The target is an SCP domain-containing protein from Halalkalibacillus sediminis: MSKDFSDYVVNENYTHVGVGYEEGGEYGHYWTVYFIEHQPEENIQSFEKEVFHLVNERREEHGLEPLKYDFELANVAREKSRDMRDSEYFAHESPNYGPPHEMINQFDIPNSGSAENIAAGQRTPEEVMEGWMNSDGHRANILHEDLTHIGVGYTQGGPYRTYWTQMFVRR

The starting binder is a nanobody (VHH): EVQLVESGGGLVQAGGSLRLSCAASGSFSSRATMGWYRQAPGKQRVVVASITPGGTTDYSNSVKGRFTISRDNAKNTVYLQMNSLKPEDTAVYYCWLQTANTIFYWGQGTQVTVSS

The predicted pose of the binder on its target:
């Protein structure tokens, strides 16, 4: 894990560093690739875990049992966030996977029921949780007694700059 | 807790008919859209038919004209009348229910097998 991401931020050649990708490139090529791969992935997983923590904090405040984290469901939720980013839509129904319950079943996630919350544009787990909790429909999914497992997917990029997905199942 | 109980599946010869039923029970406060999906061996679960609380129906192209969905709102029960059955209709048929807050529930499924 690299701790020197400051060189990337200070290095105004990020768009210029694209030139460091030649086979003859000695320095910019290699360190730029590693920096990108490390930093985005670590931030993504950290944000996903913080959303999970905040969900269970809210559930405890309402006298509910905590949800269990399902890592395979989280992979599906992350795919949903990437799908919205890459296919440039913001909706529960995916042009590639259909509605949330169809997507969840396509990835063979065991369940007898499901729900989904999505968001775009929020920059932090706290911002997205605040938004969801201030919306009656999203809050109802987070606080639903029938749901037992959650997976969270976060990604950066695309027209809204960030995409967030919570997928829930009854198991 | 919402429960969906399917019935009416079984073995039938091609050209025959079956009627599936699905009763929804448990606590839910809104009228819901109900319907049927099916899953053939080795394939994805796909839509068959749906019906809104107001009675608006929708069908996949593969079953139009052969299948009829209906509902009894007082009993929270949905029915699928399947006529002119073909071997390709062989699948596990799942009842589903979607509430107003977009929570989606499935039954355990009932097997329909159409022999040639």
């Amino acid at each position: 894990m690299s701790k020197d991401f400051s060189d990337y931020v200070v290095n105004e050649n990020y768009t210029h560093v694209g030139v460091g990708y030649e086979e003859g490139g000695e320095y910019g090529h290699y360190w730029t690739v590693y920096f990108i791969e490390h930093q985005p992935e670590e931030n993504i997983q950290s944000f996903e875990k913080e959303v999970f923590h905040l969900v269970n904090e809210r559930r405890e405040e309402h006298g509910l049992e905590p949800l269990k984290y399902d890592f395979e469901l989280a992979n599906v939720a992350r795919e949903k966030s990437r799908d919205m980013r890459d296919s440039e839509y913001f909706a529960h129904e995916s042009p590639n996977y259909g509605p949330p319950h169809e997507m969840i079943n396509q990835f063979d996630i065991p369940n007898s029921g499901s729900a989904e919350n999505i968001a775009a544009g929020q920059r932090t787990p706290e911002e997205v949780m605040e938004g969801w909790m201030n919306s009656d429909g999203h809050r109802a999914n987070i606080l639903h007694e029938d749901l037992t497992h959650i997976g969270v997917g976060y990604t950066q990029g695309g027209p809204y700059r960030t995409y967030w997905t919570q997928m829930f199942v009854r198991r | 807790e919402v429960q969906l109980v399917e019935s009416g599946g079984g073995l039938v010869q091609a050209g025959g008919s079956l009627r599936l039923s699905c009763a929804a029970s448990g606590s839910f406060s809104s009228r819901a859209t109900m319907g049927w999906y099916r899953q053939a061996p080795g394939k994805q679960r796909v839509v068959v038919a749906s019906i809104t609380p107001g009675g608006t129906t929708d069908y996949s192209n593969s079953v139009k004209g052969r299948f009829t969905i209906s509902r009894d709102n007082a009993k929270n029960t949905v029915y699928l009348q399947m006529n002119s059955l073909k071997p390709e209709d062989t699948a596990v048929y799942y009842c589903w229910l979607q509430t107003a807050n977009t929570i989606f529930y499935w039954g355990q499924g009932t097997q329909v097998t159409v022999s040639s």

The site spans target helices (including His101 and Glu102), strands (Ser112 to Glu116, and Arg170) and loops (including His144 and Asp146). The binder's CDR3 loop and framework both reach it, with framework Glu1 forming a salt bridge to target Arg170. Numbering is sequential along each chain, with no antibody scheme applied.

All structures and binding effects here are predicted, and none is measured. Each design makes substitutions in the binder and is compared with the baseline, the best design so far, which it replaces only by outperforming it.

Problem 1. What does p.Ala100Gly do in CDR3?

Solution. Predicted affinity rises, and Gly100 joins the baseline. Neither residue holds a steady target contact, but nearby binder Thr102 now packs against target His92 and hydrogen-bonds to the backbone of target Glu116. Glycine's flexibility may let the loop settle closer.

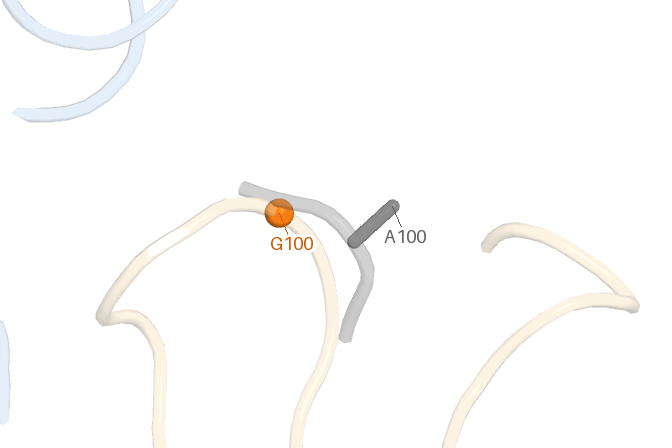
The p.Ala100Gly site, with the old side chain in gray and the new in orange; target residues, blue in these views, are too distant to appear. Each close-up shows one of several predicted models, with close polar atoms joined by dashes; the text counts only contacts that most of the models share.

Problem 2. How does p.Thr102Pro fare in CDR3?

Solution. It comes out far behind in the prediction, with no reliable binding pose. Binder Thr102 lies against target His92 and hydrogen-bonds to target Asn141 and the Glu116 backbone. Proline has no hydroxyl and constrains the chain, either of which could disrupt this arrangement.

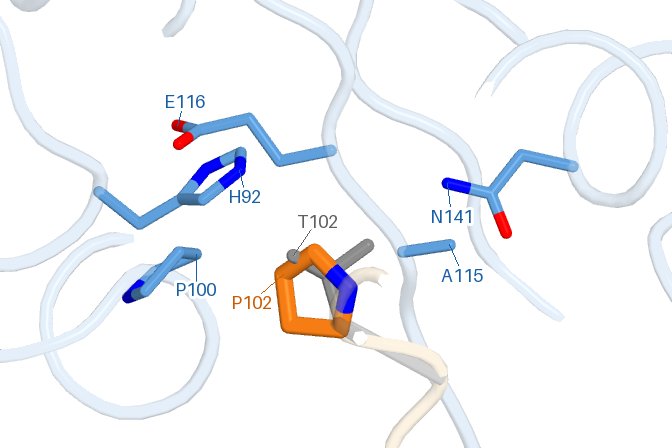
p.Thr102Pro with target His92, Glu116 and Asn141.

Problem 3. What follows from combining p.Ile103Pro, p.Phe104Trp and p.Tyr105Arg in CDR3?

Solution. Predicted affinity falls sharply, and the binder's placement becomes uncertain. In the baseline, Ile103 rests on target His144, Phe104 on target His101, and Tyr105 on target Arg170. All of this is altered at once, so no single substitution can be blamed.

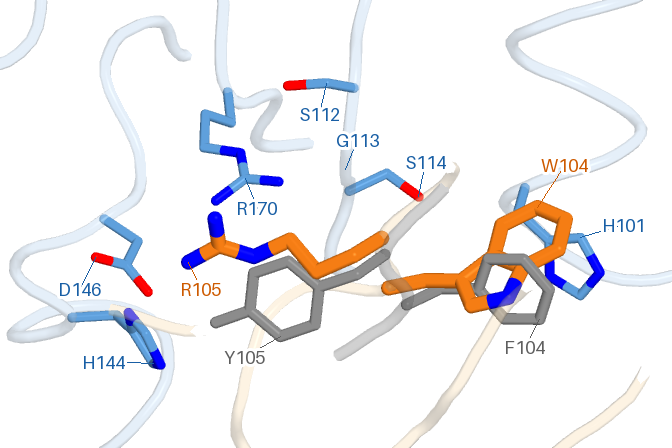
p.Phe104Trp and p.Tyr105Arg laid onto the earlier pose, with target His101, Ser114, Asp146 and Arg170.

Problem 4. What happens when p.Asn101Gly accompanies p.Thr102Phe in CDR3?

Solution. The design underperforms badly in silico and finds no dependable pose. Binder Asn101 only grazes target Gly137, so the likelier cause is trading Thr102's hydrogen bonds for a bulky ring, though the two effects are not separated.

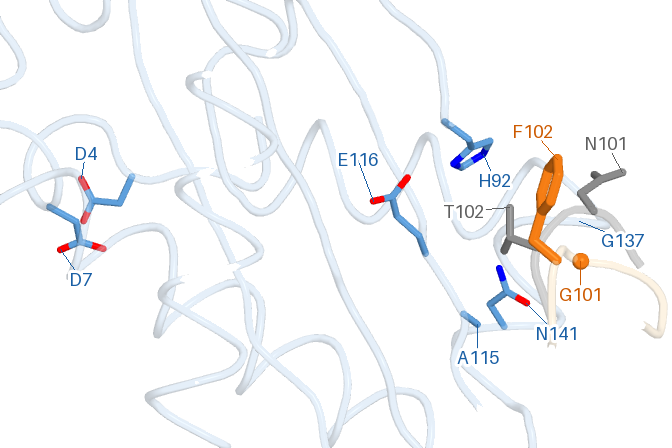
p.Asn101Gly and p.Thr102Phe with target His92, Glu116, Gly137 and Asn141.

Problem 5. How does p.Thr99Asp in CDR3 compare with the baseline?

Solution. It comes out far behind in the prediction, without a convincing pose. Binder Thr99 has no lasting target contact, so contacts do not explain this. A charge here may disturb the loop's shape.

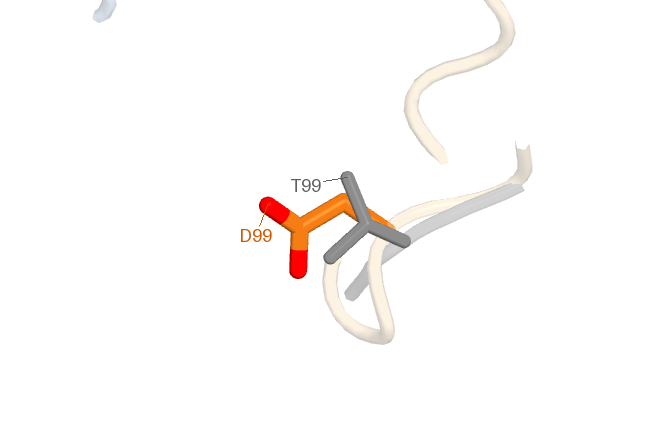
The p.Thr99Asp site, with no target residue near enough to draw.

Problem 6. What is the effect of p.Phe104Tyr in CDR3?

Solution. Predicted affinity drops steeply, and no pose can be trusted. Binder Phe104 packs against target His101 while its backbone hydrogen-bonds to that of target Ser114. Tyrosine adds only a hydroxyl, suggesting a snug site with little tolerance for extra size or polarity.

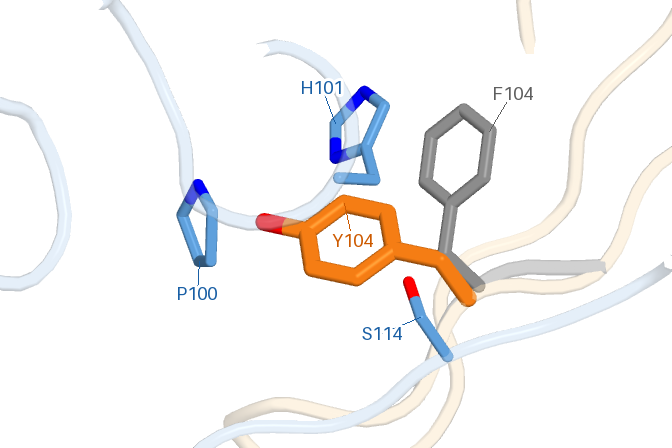
p.Phe104Tyr with target Pro100, His101 and Ser114.

Problem 7. How do p.Asn101Asp, p.Thr102Val and p.Tyr105Arg fare together in CDR3?

Solution. They underperform by a wide margin in silico, leaving the pose unresolved. Valine keeps Thr102's shape but lacks its hydroxyl, while arginine would put positive charge beside target Arg170. Either could hurt, and the contribution of binder Asp101 is unknown.

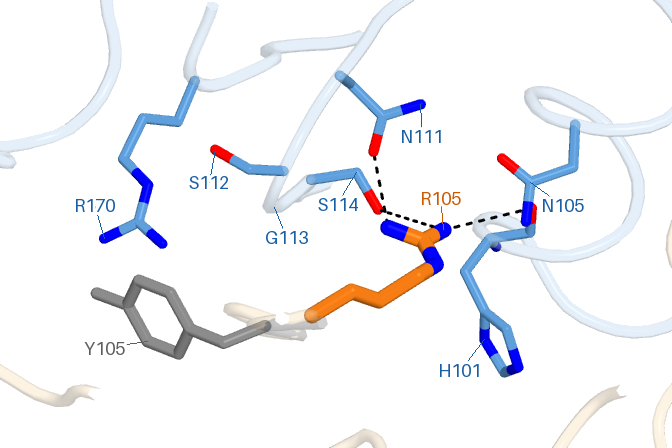
p.Tyr105Arg with target Ser112, Ser114 and Arg170.

Problem 8. What does p.Tyr105His do in CDR3?

Solution. Predicted affinity falls a long way, with no credible pose. Binder Tyr105 hydrogen-bonds to target His144 and Asp146 and leans on target Arg170. Histidine is also aromatic and polar, but is probably too short to do both jobs.

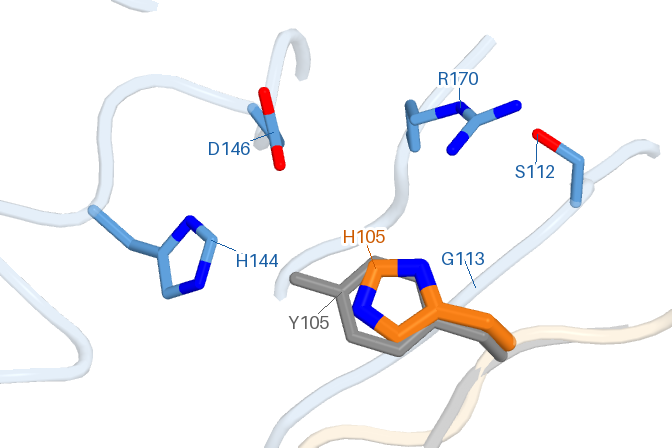
p.Tyr105His with target His144, Asp146 and Arg170.

Problem 9. What comes of p.Thr52Ala in CDR2?

Solution. The prediction is essentially level, so the baseline keeps Thr52. Neither side chain steadily touches the target, which may be why trimming it matters little.

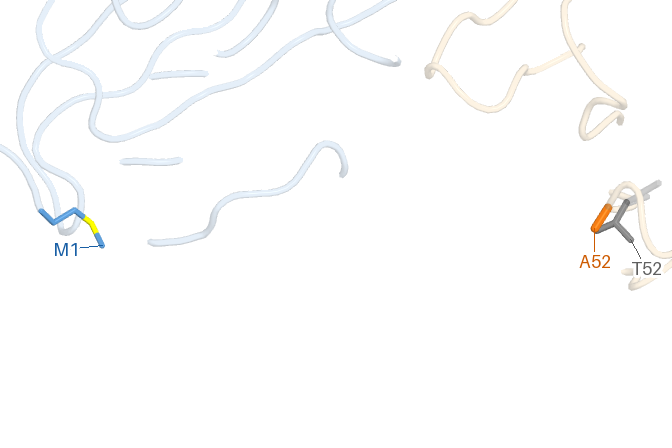
p.Thr52Ala with target Met1.

Problem 10. How does pairing p.Ile103Thr with p.Tyr105Thr affect CDR3?

Solution. The pair comes out well behind in the prediction, and the binder has no assured placement. Threonine offers less nonpolar surface to target His144 than Ile103, and is unlikely to reach target Asp146 as Tyr105 does. Both losses may contribute.

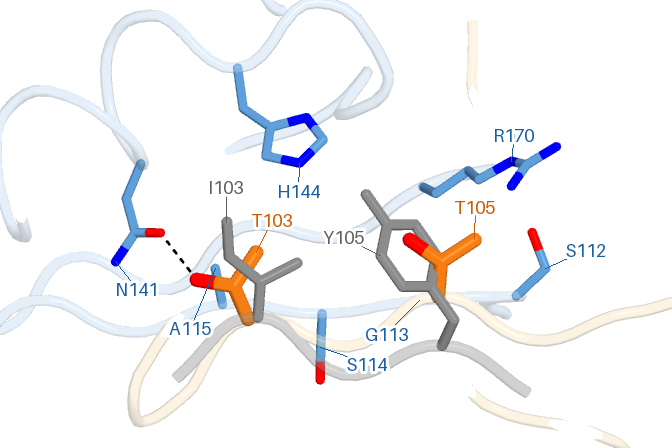
p.Ile103Thr and p.Tyr105Thr with target Asn141, His144 and Arg170.

Problem 11. What does p.Thr52Val do in CDR2?

Solution. Predicted affinity holds about steady, and the baseline stands. Valine also forms no persistent target contact, so the hydroxyl of binder Thr52 appears dispensable.

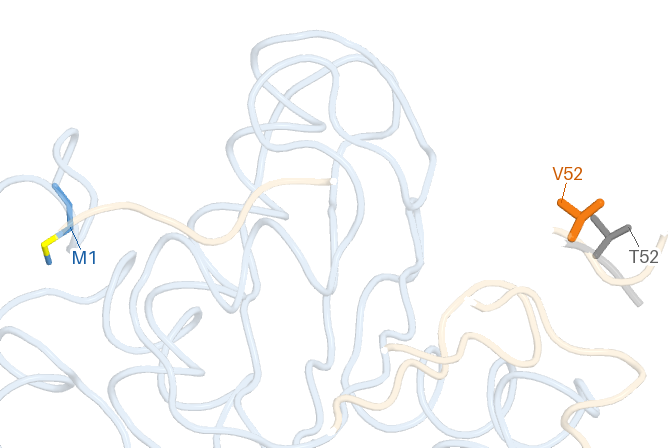
p.Thr52Val with target Met1.

Problem 12. What results from p.Asp58Lys in CDR2 with p.Gln98Leu and p.Ile103Leu in CDR3?

Solution. This design outperforms in silico and becomes the baseline. Binder Leu103 keeps the packing on target His144 and extends it to target Leu147, perhaps because leucine branches farther from the backbone. Binder Asn101 gains a hydrogen bond to target Asn117, while framework Trp106 loses its packing on target His101. Binder positions 58 and 98 make no steady contact before or after, but the credit belongs to the set.

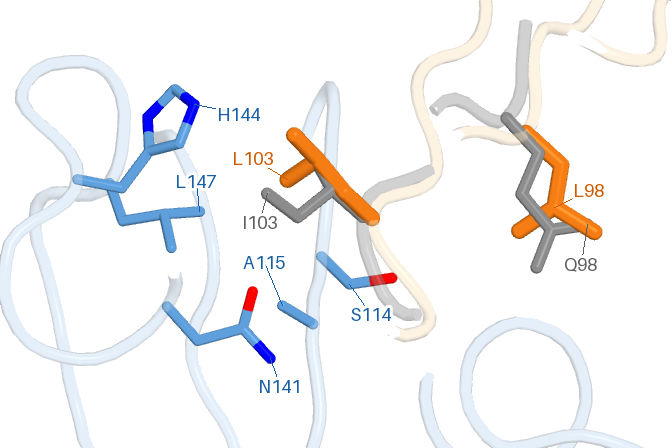
p.Ile103Leu and p.Gln98Leu with target Asn141, His144 and Leu147.

Problem 13. How does p.Asn101Glu fare in CDR3?

Solution. It roughly ties in the prediction and is not kept. Binder Asn101 hydrogen-bonds to target His92 and Asn117, and through its backbone to target Asn141, while touching target Gly137. Glutamate only packs on His92, but binder Thr102 gains packing on target Glu116, so losses and gains may cancel.

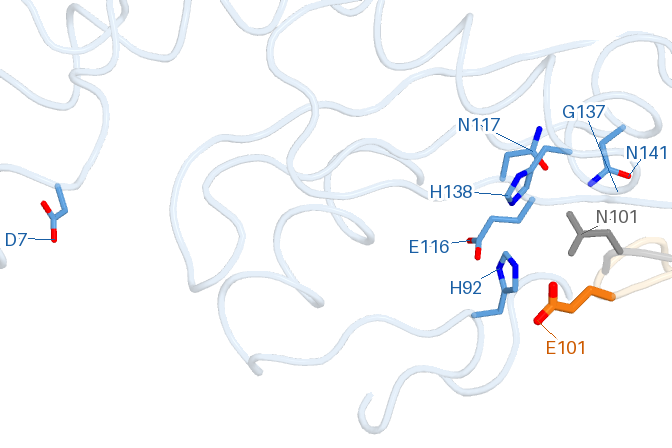
p.Asn101Glu with target His92, Asn117, Gly137 and Asn141.

Problem 14. What happens with p.Leu103Val, p.Phe104Tyr and p.Tyr105Lys in CDR3?

Solution. Predicted affinity falls heavily, and no reliable pose emerges. Valine shortens the side chain facing target His144 and Leu147, and lysine removes the ring lying on target Arg170. Binder Tyr104 was very costly alone on an earlier baseline and might suffice to explain the result.

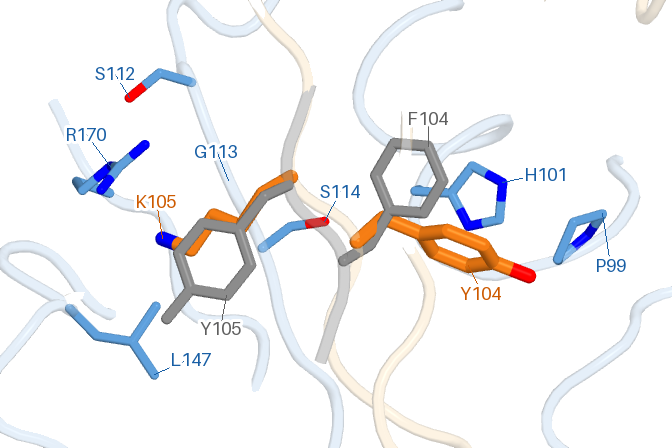
p.Phe104Tyr and p.Tyr105Lys laid onto the earlier pose, with target His101, Ser114 and Arg170.

Problem 15. What is the effect of p.Phe104Leu in CDR3?

Solution. It underperforms severely in silico, with the pose in doubt. Leucine is hydrophobic but offers target His101 no flat ring. Taken with the tyrosine result, this suggests that the site needs both phenylalanine's shape and its nonpolar character.

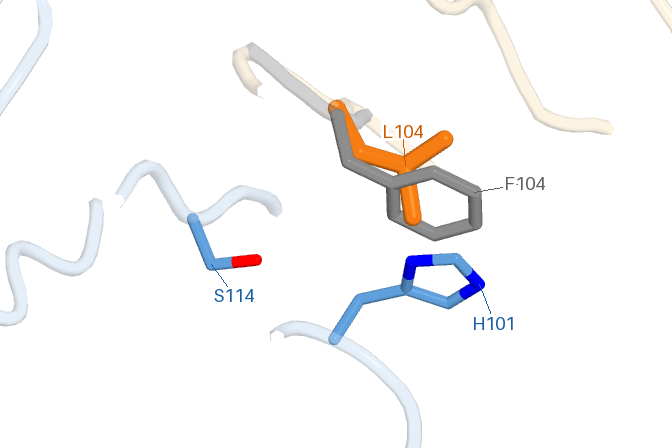
p.Phe104Leu with target His101 and Ser114.

Problem 16. How does p.Arg31Thr in CDR1 combine with p.Asn101Glu in CDR3?

Solution. The pair comes out ahead in the prediction, and both are carried forward. As before, binder Glu101 packs on target His92 and binder Thr102 gains packing on target Glu116. Since p.Asn101Glu alone was neutral on the same baseline, the gain seems to need p.Arg31Thr, by itself or in combination. Neither Arg31 nor Thr31 steadily contacts the target, so the reason is unclear.

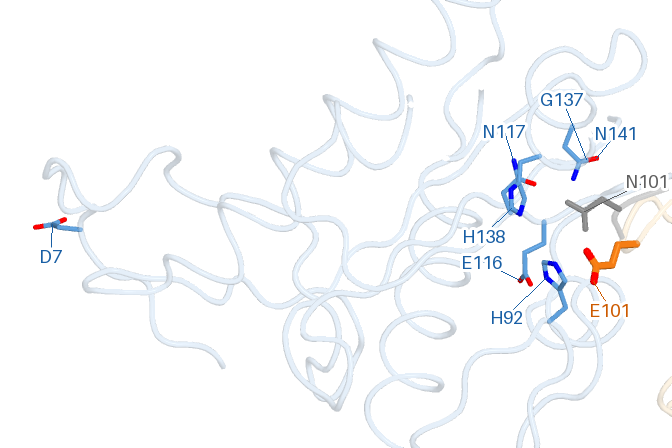
p.Asn101Glu with target His92, Glu116, Asn117 and Asn141.

Problem 17. What does p.Pro53Ser do in CDR2?

Solution. Predicted affinity rises, and Ser53 enters the baseline. Neither residue has a stable target contact, and binder Thr102 loses packing on target Pro100, so contacts do not account for the gain. Removing proline may relax CDR2.

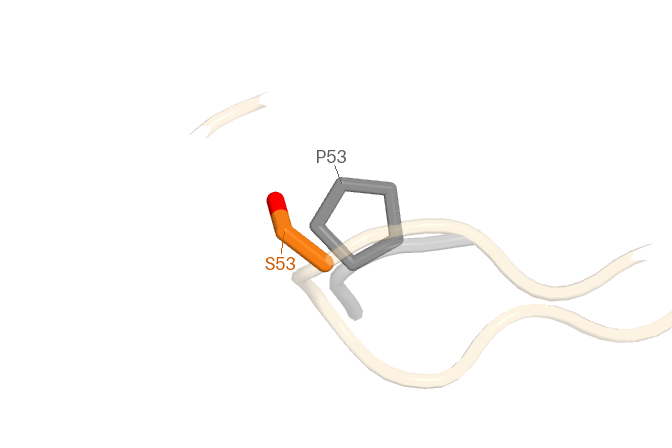
The p.Pro53Ser site, with no target residue close enough to show.

The best design carries p.Arg31Thr, p.Pro53Ser, p.Asp58Lys, p.Gln98Leu, p.Ala100Gly, p.Asn101Glu and p.Ile103Leu. It far outperforms the start in silico, and its interface is predicted with confidence. Its sequence is: EVQLVESGGGLVQAGGSLRLSCAASGSFSSTATMGWYRQAPGKQRVVVASITSGGTTKYSNSVKGRFTISRDNAKNTVYLQMNSLKPEDTAVYYCWLLTGETLFYWGQGTQVTVSS

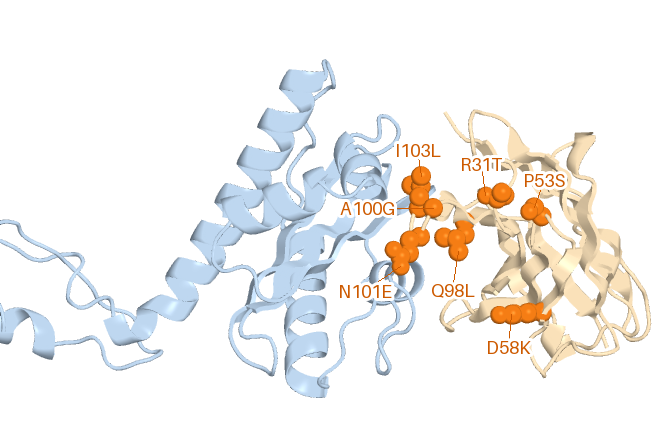
The final complex, with the target in pale blue, the binder in pale orange and side chains that differ from the start as orange spheres.

For this target, the predictions favor a binder whose Phe104 and Trp106 pair backbone to backbone with target Ser114 and Ser112, laying their rings against target His101. They favor a small hydroxyl side chain at binder position 102, by target His92 and Glu116; an aliphatic one such as leucine at 103, against target His144; and tyrosine at 105, spanning target Asp146 and Arg170. Framework Glu1 and Val2 hold target Arg170, and Tyr37 hydrogen-bonds to target His101 and Glu102, though no framework position was varied.

Away from the contacts, the predictions favor binder Gly100, Ser53 and, at least alongside Glu101, Thr31, while position 52 accepts several small residues. They argue against aspartate at binder position 99 and against replacing Thr102, Phe104 or Tyr105, even with close chemical relatives.